# A minibinder for the helix and strand edge of an IstB-like ATP binding protein

This site on a bacterial IstB-like ATP binding protein poses a mixed chemical problem. An exposed strand edge offers backbone hydrogen bonds, the helix beside it presents a largely nonpolar face, and charged and polar groups line the rim. A binder has to cover the nonpolar surface without stranding the polar groups. All structures and outcomes here are computed rather than measured, so every statement about binding is a prediction.

Target sequence: MPSDAQLKLKHLSSLKFIKDGQNVIFSGNCGTGKTHISIALGIKACLEGYKVLFTIVPLFITQLKELKSNKSLRGYQNKLSKYDLVILDEFGYISADNEGAELLFTHISLRTGQKSTIITTNLSFDSWGEILVTQL

Starting binder, 68 residues: QIARVRAQLKRRRANGEPVKFRADAEEGEEDEDEERPYFEVQLPGDPASRDRMYDRMFRALDVLEALQ

This is the structural model for those sequences.
């Protein structure tokens, strides 16, 4: 039984990471409940007074590309800045092209240090780094 | 209140409404006040992916109940 995982989940359920503006990455194989836990934390955050957005990474990237073509990215970033928590589900390794990856990480970076983002992925930490290097 | 969130999700799924709701909203309350807390979900366009998203949200409510 991974007691460290239970302690981390209990700490996350306090929502202190949102007050501190910290980002959270859930990594692991499909079927480990990462998506369900992320949404549960999002709903709990809403019940405790936070504004929360949940979306999936492929859909989010598609929207960012459309907004870029319509010269509306700045307005959307202003909208994103209003959420206390953004949950980005299903980050995959090579499924995003270079433009999509750049857009995704630009918007995550703009939130970092001020607001909180949860990312779920089936990639390990090492694969996470390798994907970023390859796509840059 | 989890029960209110569950009822909101069921209603929005049945009516094809956007998923943007306030946890403290009374039934039938449709206030657009952006200062109140809310939970928003960006739904996929295709019906199968949309159904999977709703299923994930309902299972997430079960997880939240177990954490309480």
């Amino acid at each position: 039984m991974p007691s460290d995982a239970q302690l981390k989940l209990k700490h996350l359920s306090s929502l202190k990471f949102i007050k501190d503006g910290q980002n959270v990455i859930f990594s692991g194989n499909c079927g480990t409940g990462k998506t369900h836990i992320s949404i549960a934390l999002g709903i709990k955050a809403c019940l405790e007074g936070y504004k929360v957005l949940f979306t999936i990474v492929p859909l989010f990237i598609t929207q960012l590309k459309e907004l870029k073509s319509n010269k509306s990215l700045r307005g959307y970033q202003n909208k994103l800045s209003k959420y206390d928590l953004v949950i980005l589900d299903e980050f995959g390794y090579i499924s995003a092209d270079n433009e999509g990856a750049e857009l995704l990480f630009t918007h995550i970076s703009l939130r970092t240090g001020q607001k909180s983002t949860i990312i779920t992925t089936n990639l390990s930490f090492d694969s996470w780094g390798e994907i970023l290097v390859t796509q840059l | 209140q989890i029960a209110r969130v569950r009822a909101q999700l069921k209603r929005r799924r049945a009516n094809g409404e956007p998923v943007k709701f306030r946890a403290d909203a009374e039934e039938g309350e449709e206030d657009e006040d952006e200062e109140r807390p809310y939970f928003e979900v960006q739904l996929p366009g295709d019906p199968a992916s949309r159904d999977r998203m709703y299923d994930r949200m309902f299972r997430a409510l079960d997880v939240l109940e177990a954490l309480q």

In the starting model, the binder's strand 2 pairs with the target strand at V52 and F54, while the binder's helix 2 lies across target H36, I39, A40 and I43. Each trial makes one or more substitutions in the incumbent, the best design so far, and is compared with it.

## The helix rim and the strand entry

Trial 1 changes the binder by R59N, at a helix 2 position that rests against target H36. What follows for predicted binding is no net effect, and the incumbent stays. N59 still meets H36, which suggests that this contact needs neither the length nor the charge of arginine.

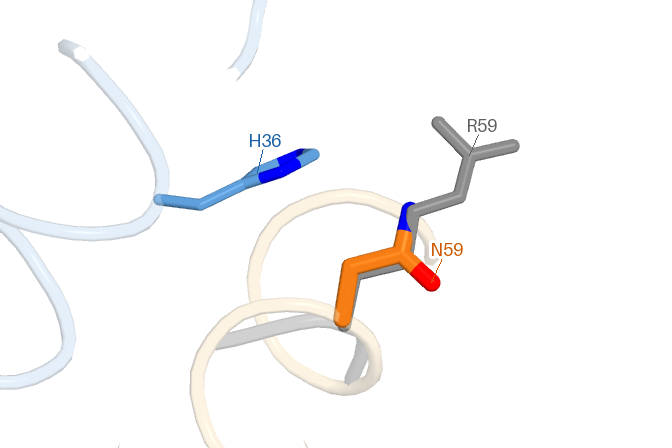
Binder substitution R59N beside target H36, with the old side chain in gray, the new one in orange and target residues in blue. Each close-up shows one of several predicted models, with close polar atoms joined by dashes; the description keeps to bonds found in a majority of the models.

Trial 2 pairs R36K with Y38F. Binder loop residue R36 only grazes target K51, while Y38, on strand 2, lies against target K51 and Y83 and pairs with the backbone of V52. The variant is a keeper, predicted to bind better, and both substitutions carry forward. The new residues repeat the old contacts. Elsewhere, binder F21 gains target I43 and C46 and binder F39 reaches target F54, while binder V5 leaves target I43 and binder Q42 loses contacts with target T55. Better nonpolar packing may explain the gain, but neither substitution can be credited alone.

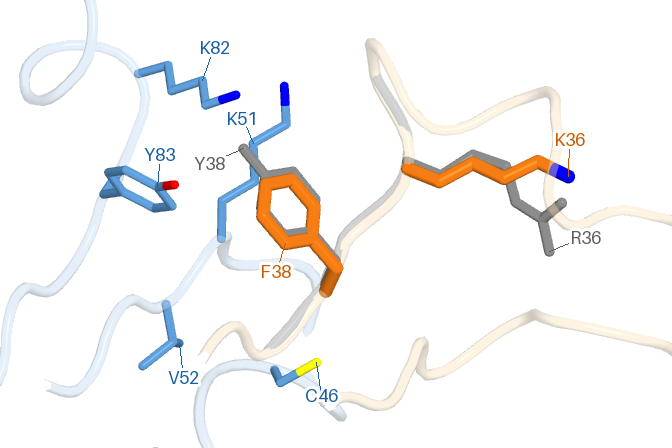
Binder substitutions R36K and Y38F, with target C46, K51, V52, K82 and Y83.

Trial 3 examines R59A, returning to the binder arginine that leans on target H36. Modelled binding is unaffected, so the incumbent stands. Even alanine keeps the contact, although neighboring binder R56 loses its own with H36. Together with the asparagine result, this implies that the outer part of R59 contributes little.

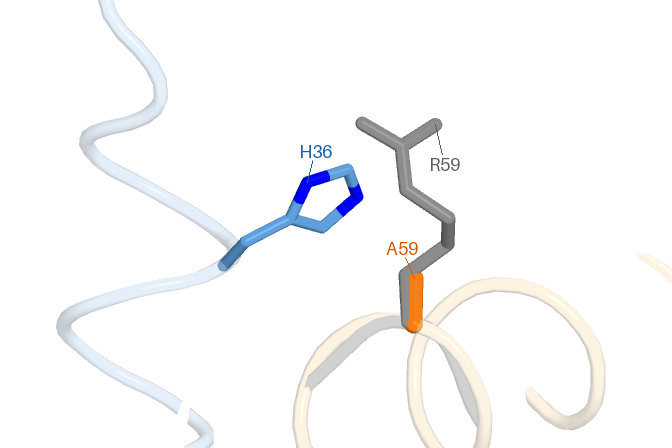
Binder substitution R59A beside target H36.

## The paired strand

Trial 4 changes the binder by F39G. This strand 2 phenylalanine sits among target G42, I43, C46, V52 and F54, between helix and strand. The predicted consequence is impaired binding, and the substitution is set aside. G39 only brushes C46 and V52, and binder M57 loses target I39. Target G42 has no side chain and so leaves room for a ring; removing that ring probably leaves a nonpolar hollow unfilled.

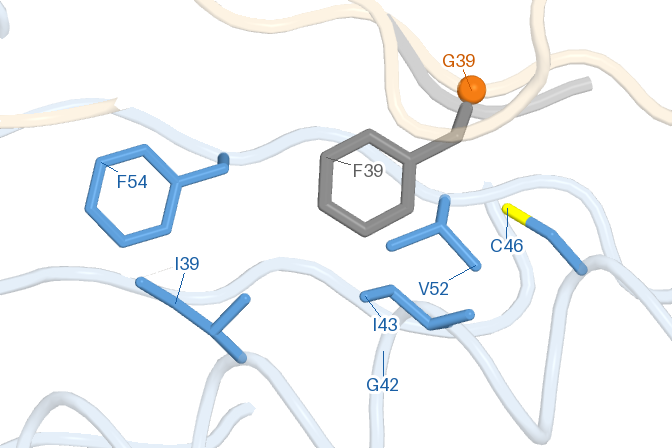
Binder substitution F39G, with target I39, G42, I43, C46, V52 and F54.

Trial 5 introduces E40S. Binder E40 pairs with the backbone of target V52 and F54, while its side chain lies on target L53 and hydrogen bonds to Y83. The variant shows no gain and no loss in predicted binding, and is not adopted. Serine gives up both side-chain contacts but keeps the strand pairing, so the backbone appears to do the useful work here.

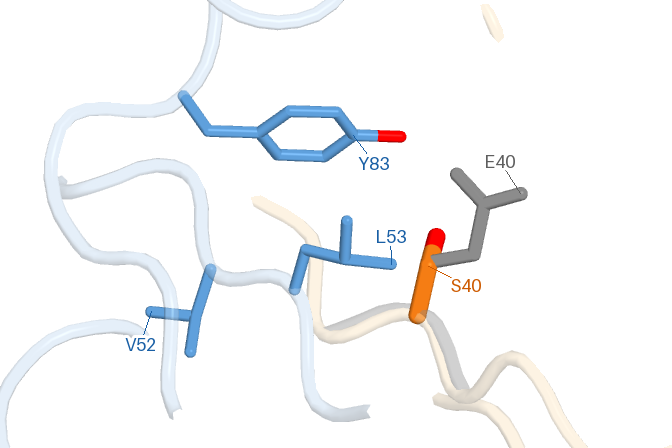
Binder substitution E40S, with target V52, L53 and Y83.

Trial 6 examines P37I together with F39N. Binder loop residue P37 touches target G49, and binder F39 fills the hollow beside target G42. Predicted binding is diminished, and the incumbent stays. The binder settles in a different position: N39 now meets target K51 and hydrogen bonds to the V52 backbone, while binder F38 moves onto target I39, G42 and I43. I37 makes only glancing contact with target I43 and C46, and binder F21 loses both. The strand seems to slip so that another ring occupies the hollow, though the two substitutions cannot be separated.

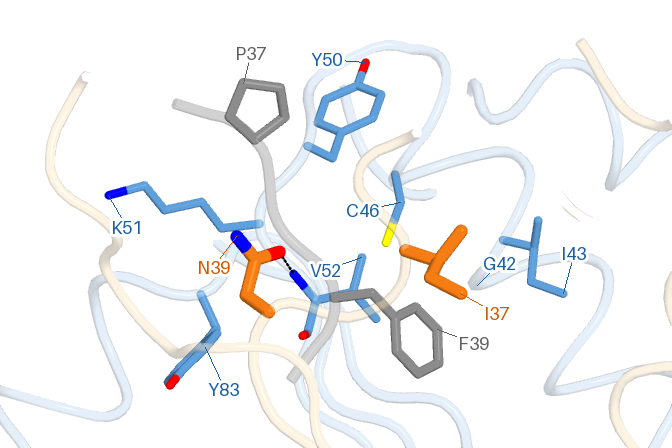
Binder substitutions P37I and F39N, with target G42, I43, C46, K51, V52 and Y83.

## The target's helical face and its borders

Trial 7 changes the binder by Q1L, at an N-terminal residue that touches target L47. The computed result is impaired binding, so Q1 stays. Leucine keeps the L47 contact, but binder F21 leaves target I43 and C46, binder F39 leaves target F54, and binder V5 returns to I43. This resembles the starting arrangement. The local contact does not explain why a seemingly suitable nonpolar residue fares worse.

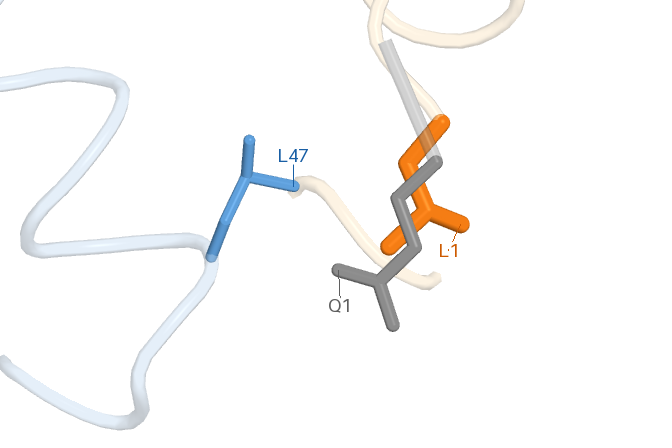
Binder substitution Q1L beside target L47.

Trial 8 introduces M53K on helix 2, where the binder's methionine covers target I39 and F54. The variant is dropped, with weaker binding predicted. K53 keeps F54 and forms salt bridges with target D89 and E90, but loses I39, and the binder F21 contacts again disappear. Charged groups pay to shed water, and these ion pairs apparently do not make up for the lost nonpolar packing.

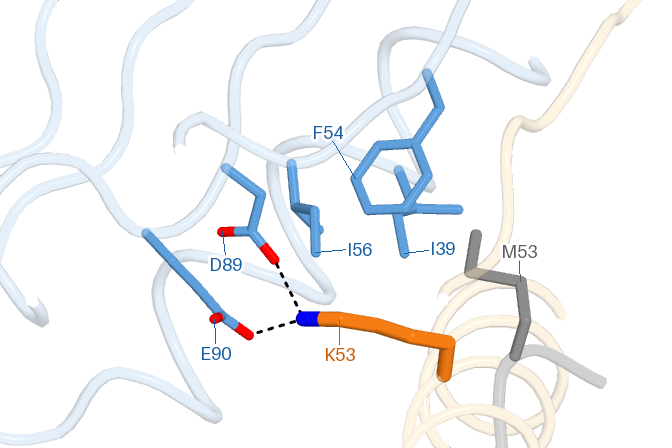
Binder substitution M53K, with target I39, F54, I56, D89 and E90.

Trial 9 examines F39Y with L43V. Binder F39 occupies the hollow between target helix and strand, while binder loop residue L43 only skims target F54, I56 and L59. Predicted binding is essentially unchanged, and neither substitution is kept. Y39 preserves the ring's contacts and adds a hydrogen bond to the backbone of target I39; V43 remains as peripheral as leucine. The hollow seems to accept either aromatic ring, with no evident profit from the hydroxyl in this pairing.

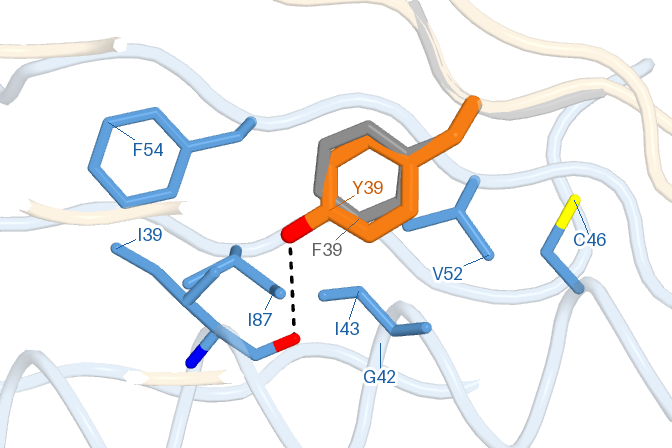
Binder substitution F39Y, with target I39, G42, I43, C46, V52 and F54.

Trial 10 changes the binder by L64W, late in helix 2, where leucine lies against target I43 and K44. Impaired binding is the predicted result, and the incumbent holds. W64 contacts target A40 instead of either former partner, and binder F21 also loses target I43. The indole is probably too bulky to sit where leucine does, so a larger nonpolar side chain does not bring a better fit.

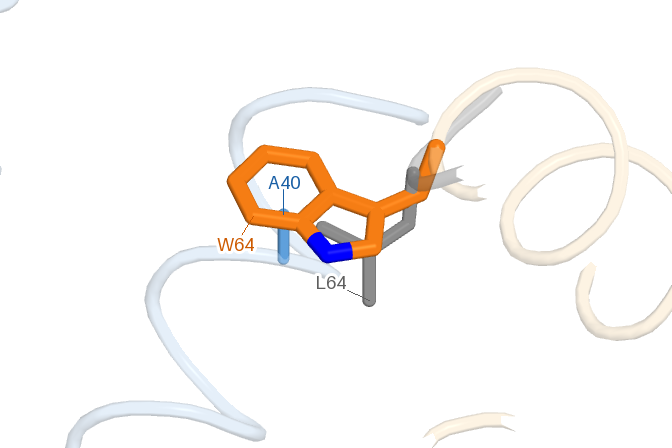
Binder substitution L64W near target A40, with the old binder laid onto the new pose.

Trial 11 combines A60S and V63A on helix 2. Binder A60 nestles against target H36, I39 and A40, and binder V63 touches A40. The variant neither gains nor loses in modelled binding, and is not carried forward. S60 keeps I39 and A40 and hydrogen bonds to the H36 backbone, while A63 has no lasting target contact. Both positions may tolerate small residues, or a gain at one may offset a loss at the other.

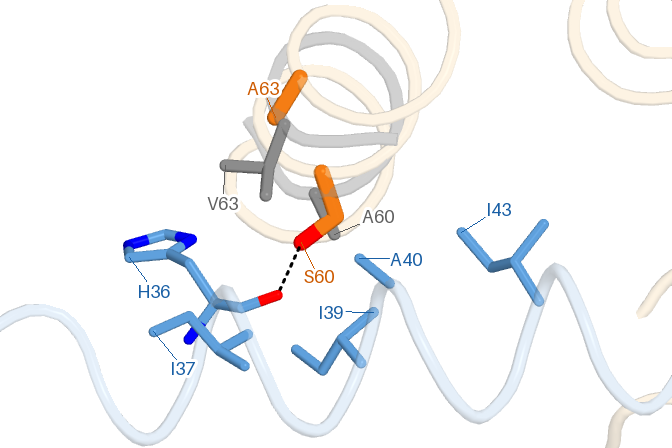
Binder substitutions A60S and V63A, with target H36, I37, I39, A40 and I43.

Trial 12 examines F21E with M53V. Binder F21, on strand 1, covers target I43 and C46, and binder M53 spans target I39 and F54. Predicted binding is greatly diminished, and the pair is discarded. E21 makes no persistent contact, V53 retains only F54, and binder A23 and P37 lose their hold on target C46, L47 and G49. A carboxylate is a poor match for this nonpolar patch and valine has less reach than methionine, so either or both could be responsible.

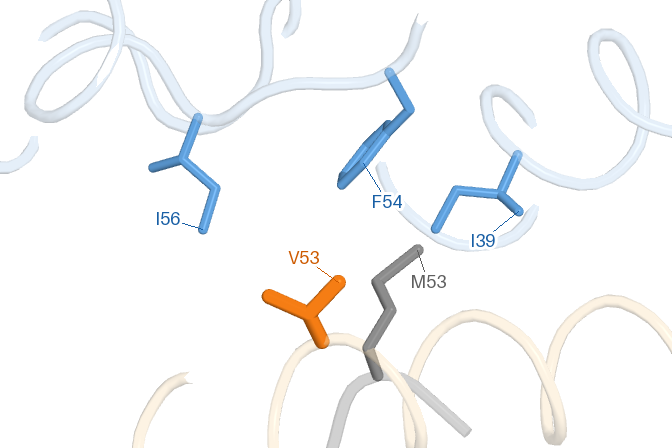
Binder substitution M53V, with target I39, F54 and I56.

Trial 13 changes the binder by L61G, at a helix 2 leucine that contacts target I43. A large impairment is predicted, so L61 stays. Glycine no longer reaches the target, binder F21 leaves target I43 and C46, and binder F39 leaves target F54. The size of the loss suggests that L61 also supports the binder's surrounding side chains, and glycine's flexibility may weaken the helix too.

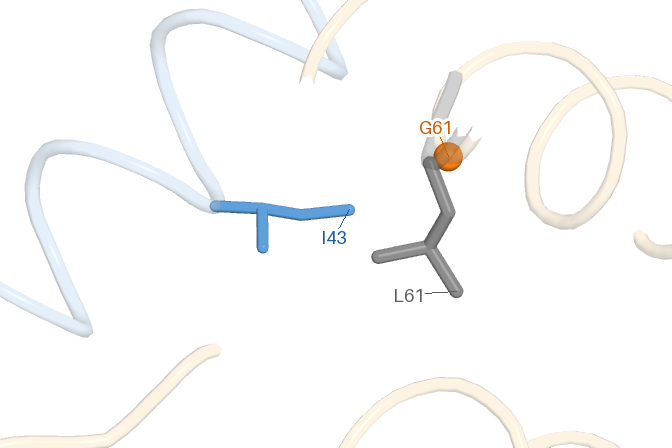
Binder substitution L61G beside target I43.

## Strand 2 and the neighboring loops

Trial 14 introduces E40L, at the binder glutamate that pairs with target V52 and F54 and touches L53 and Y83. The variant brings no predicted gain or loss, and the incumbent remains. Leucine keeps the backbone bonds and the L53 contact but cannot hydrogen bond to Y83. Acidic, small polar and nonpolar residues all fare alike, supporting the view that this position contributes mainly its backbone.

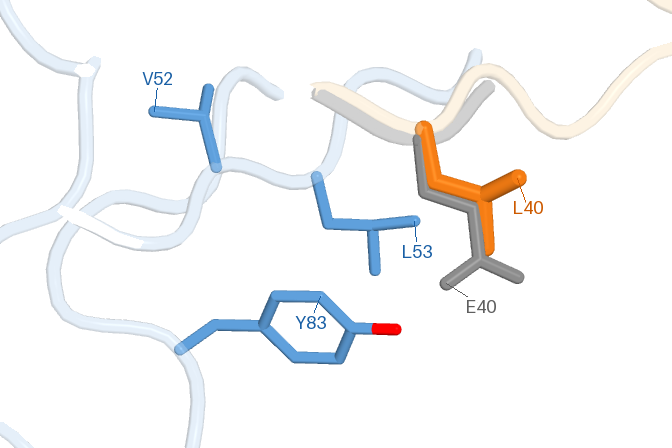
Binder substitution E40L, with target V52, L53 and Y83.

Trial 15 examines P37T, in the binder loop leading into strand 2, where proline rests on target G49. Computed binding is unaffected, and the substitution is not kept. Threonine makes the same contact, so proline's rigid ring seems unnecessary at this spot.

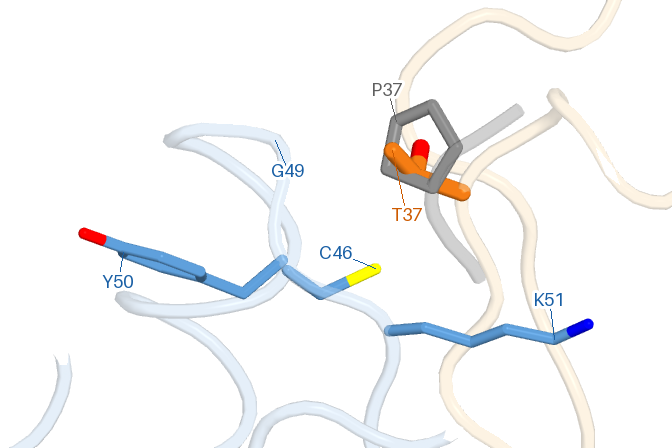
Binder substitution P37T, with target C46, G49, Y50 and K51.

Trial 16 changes the binder by A23V and Q42M. Binder loop residue A23 touches target C46 and L47. Binder Q42, just past strand 2, lies on target L53, pairs with the F54 backbone and hydrogen bonds to T55 and Y76. Binding is predicted to suffer, and the incumbent stays. V23 keeps alanine's partners, while M42 keeps the F54 pairing and lies against T55, L59 and Q63 without the other hydrogen bonds. Binder F21 again loses its contacts. Crowding at position 23 or lost polarity at 42 could be the cause.

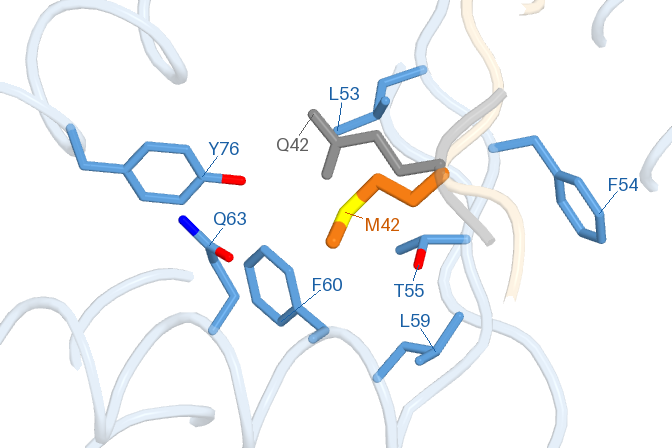
Binder substitution Q42M, with target L53, F54, T55, L59, Q63 and Y76.

Trial 17 introduces L43P, at the binder loop residue that lightly brushes target F54, I56 and L59. This variant is a keeper, expected to bind better, and becomes the incumbent. P43 itself only grazes L59. Adjacent binder Q42 trades target L53 and a backbone bond to T55 for contact with T55 and L59 and a different hydrogen bond to T55. Similar Q42 contacts appear in weaker variants, so they cannot explain the gain alone. Proline may help by restraining the loop as it leaves the strand.

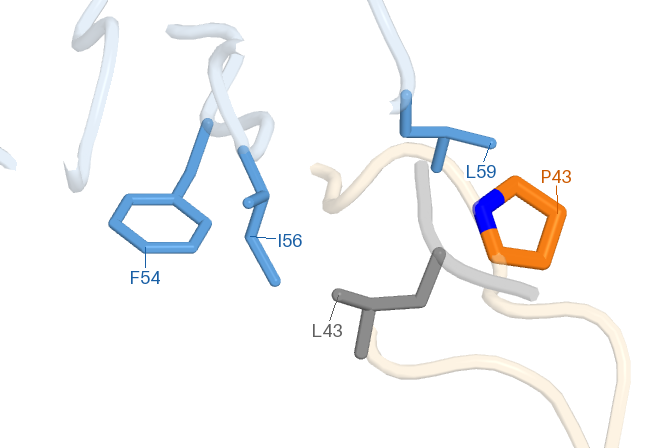
Binder substitution L43P, with target F54, I56 and L59.

Trial 18 examines V41W with P43F. Binder V41, on strand 2, sits against target F54, and the newly adopted P43 skims target L59. Modelled binding is sharply diminished, and both are rejected. W41 still meets F54, and F43 spreads over target T55, L59 and Q63, while binder Q42 loses L59 and hydrogen bonds to target Y76. Despite the added contact, crowding by tryptophan or loss of proline's restraint may be costly; this trial cannot tell them apart.

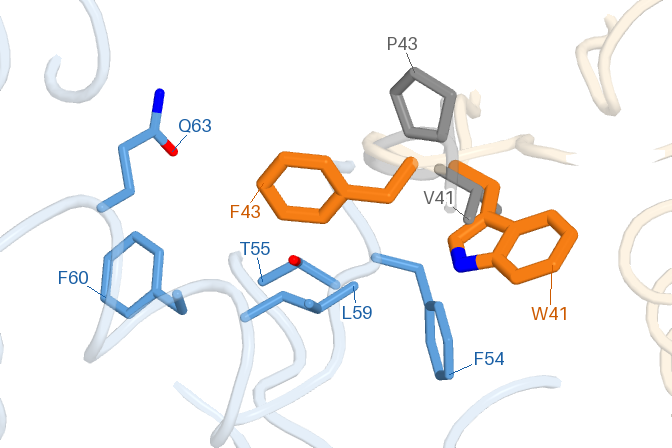
Binder substitutions V41W and P43F, with target F54, T55, L59, F60 and Q63.

Trial 19 changes the binder by F39V, replacing the ring that lies among target G42, I43, C46, V52 and F54. The prediction is a large impairment, and the incumbent stands. Valine keeps only C46 and V52, and binder M57 loses target I43. Although nonpolar and well suited to strands, valine appears too short to fill the hollow. The contacts do not explain why its penalty exceeds that of glycine, which was tried in an earlier incumbent.

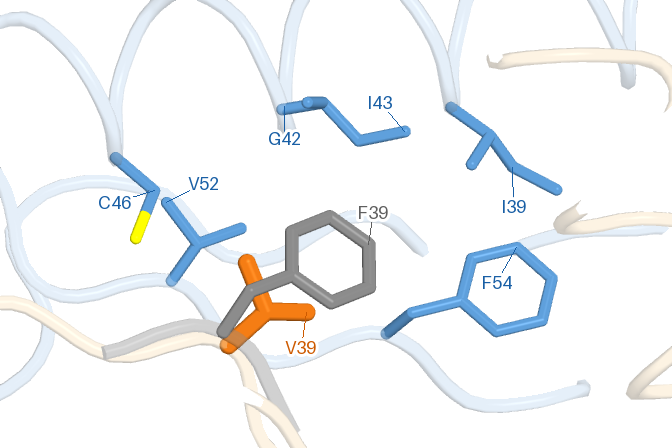
Binder substitution F39V, with target I39, G42, I43, C46, V52 and F54.

## The assembled interface

The best design overall comes from trial 17 and carries R36K, Y38F and L43P. It is predicted to bind better than the starting design, and its interface is modelled with confidence.

Final binder: QIARVRAQLKRRRANGEPVKFRADAEEGEEDEDEEKPFFEVQPPGDPASRDRMYDRMFRALDVLEALQ

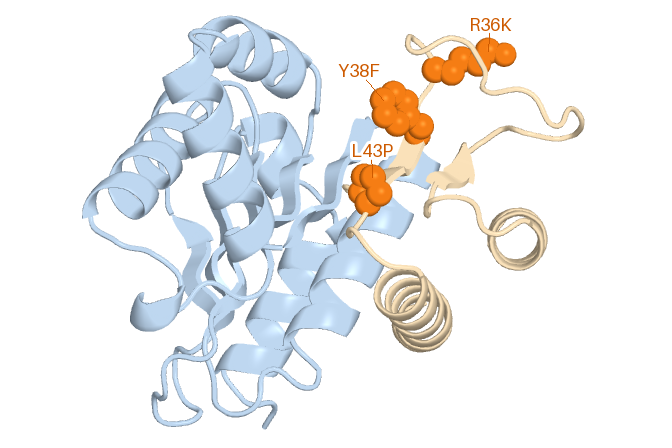
The final complex, with the target in pale blue, the binder in pale orange and the side chains that differ from the start as orange spheres.

## What this target wants from a binder

The predictions favor a binder that pairs with the target strand at V52 and F54, through the backbone of binder positions 38, 40 and 42, and places an aromatic ring at binder position 39 in the hollow beside target G42. Phenylalanine suits that hollow and tyrosine appears acceptable, whereas glycine and valine fare poorly.

They also favor well-fitted nonpolar cover for target I39, I43, C46 and F54. In the binder, that means leucine at 61 and 64 and methionine at 53, and probably phenylalanine at 21 and valine at 41, which were changed only in pairs. Proline is preferred at binder position 43, and K36 with F38 is favored as a pair. Binder positions 37, 40 and 59 accept varied side chains. Binder R56 forms salt bridges with target D89 and E90, but its contribution is untested.

The predictions argue against emptying the aromatic hollow, putting glycine at binder position 61, placing lysine at 53 or forcing tryptophan into 64. Extra salt bridges, hydrogen bonds or bulk do not by themselves improve modelled binding, and the predictions favor keeping the nonpolar packing intact over adding them.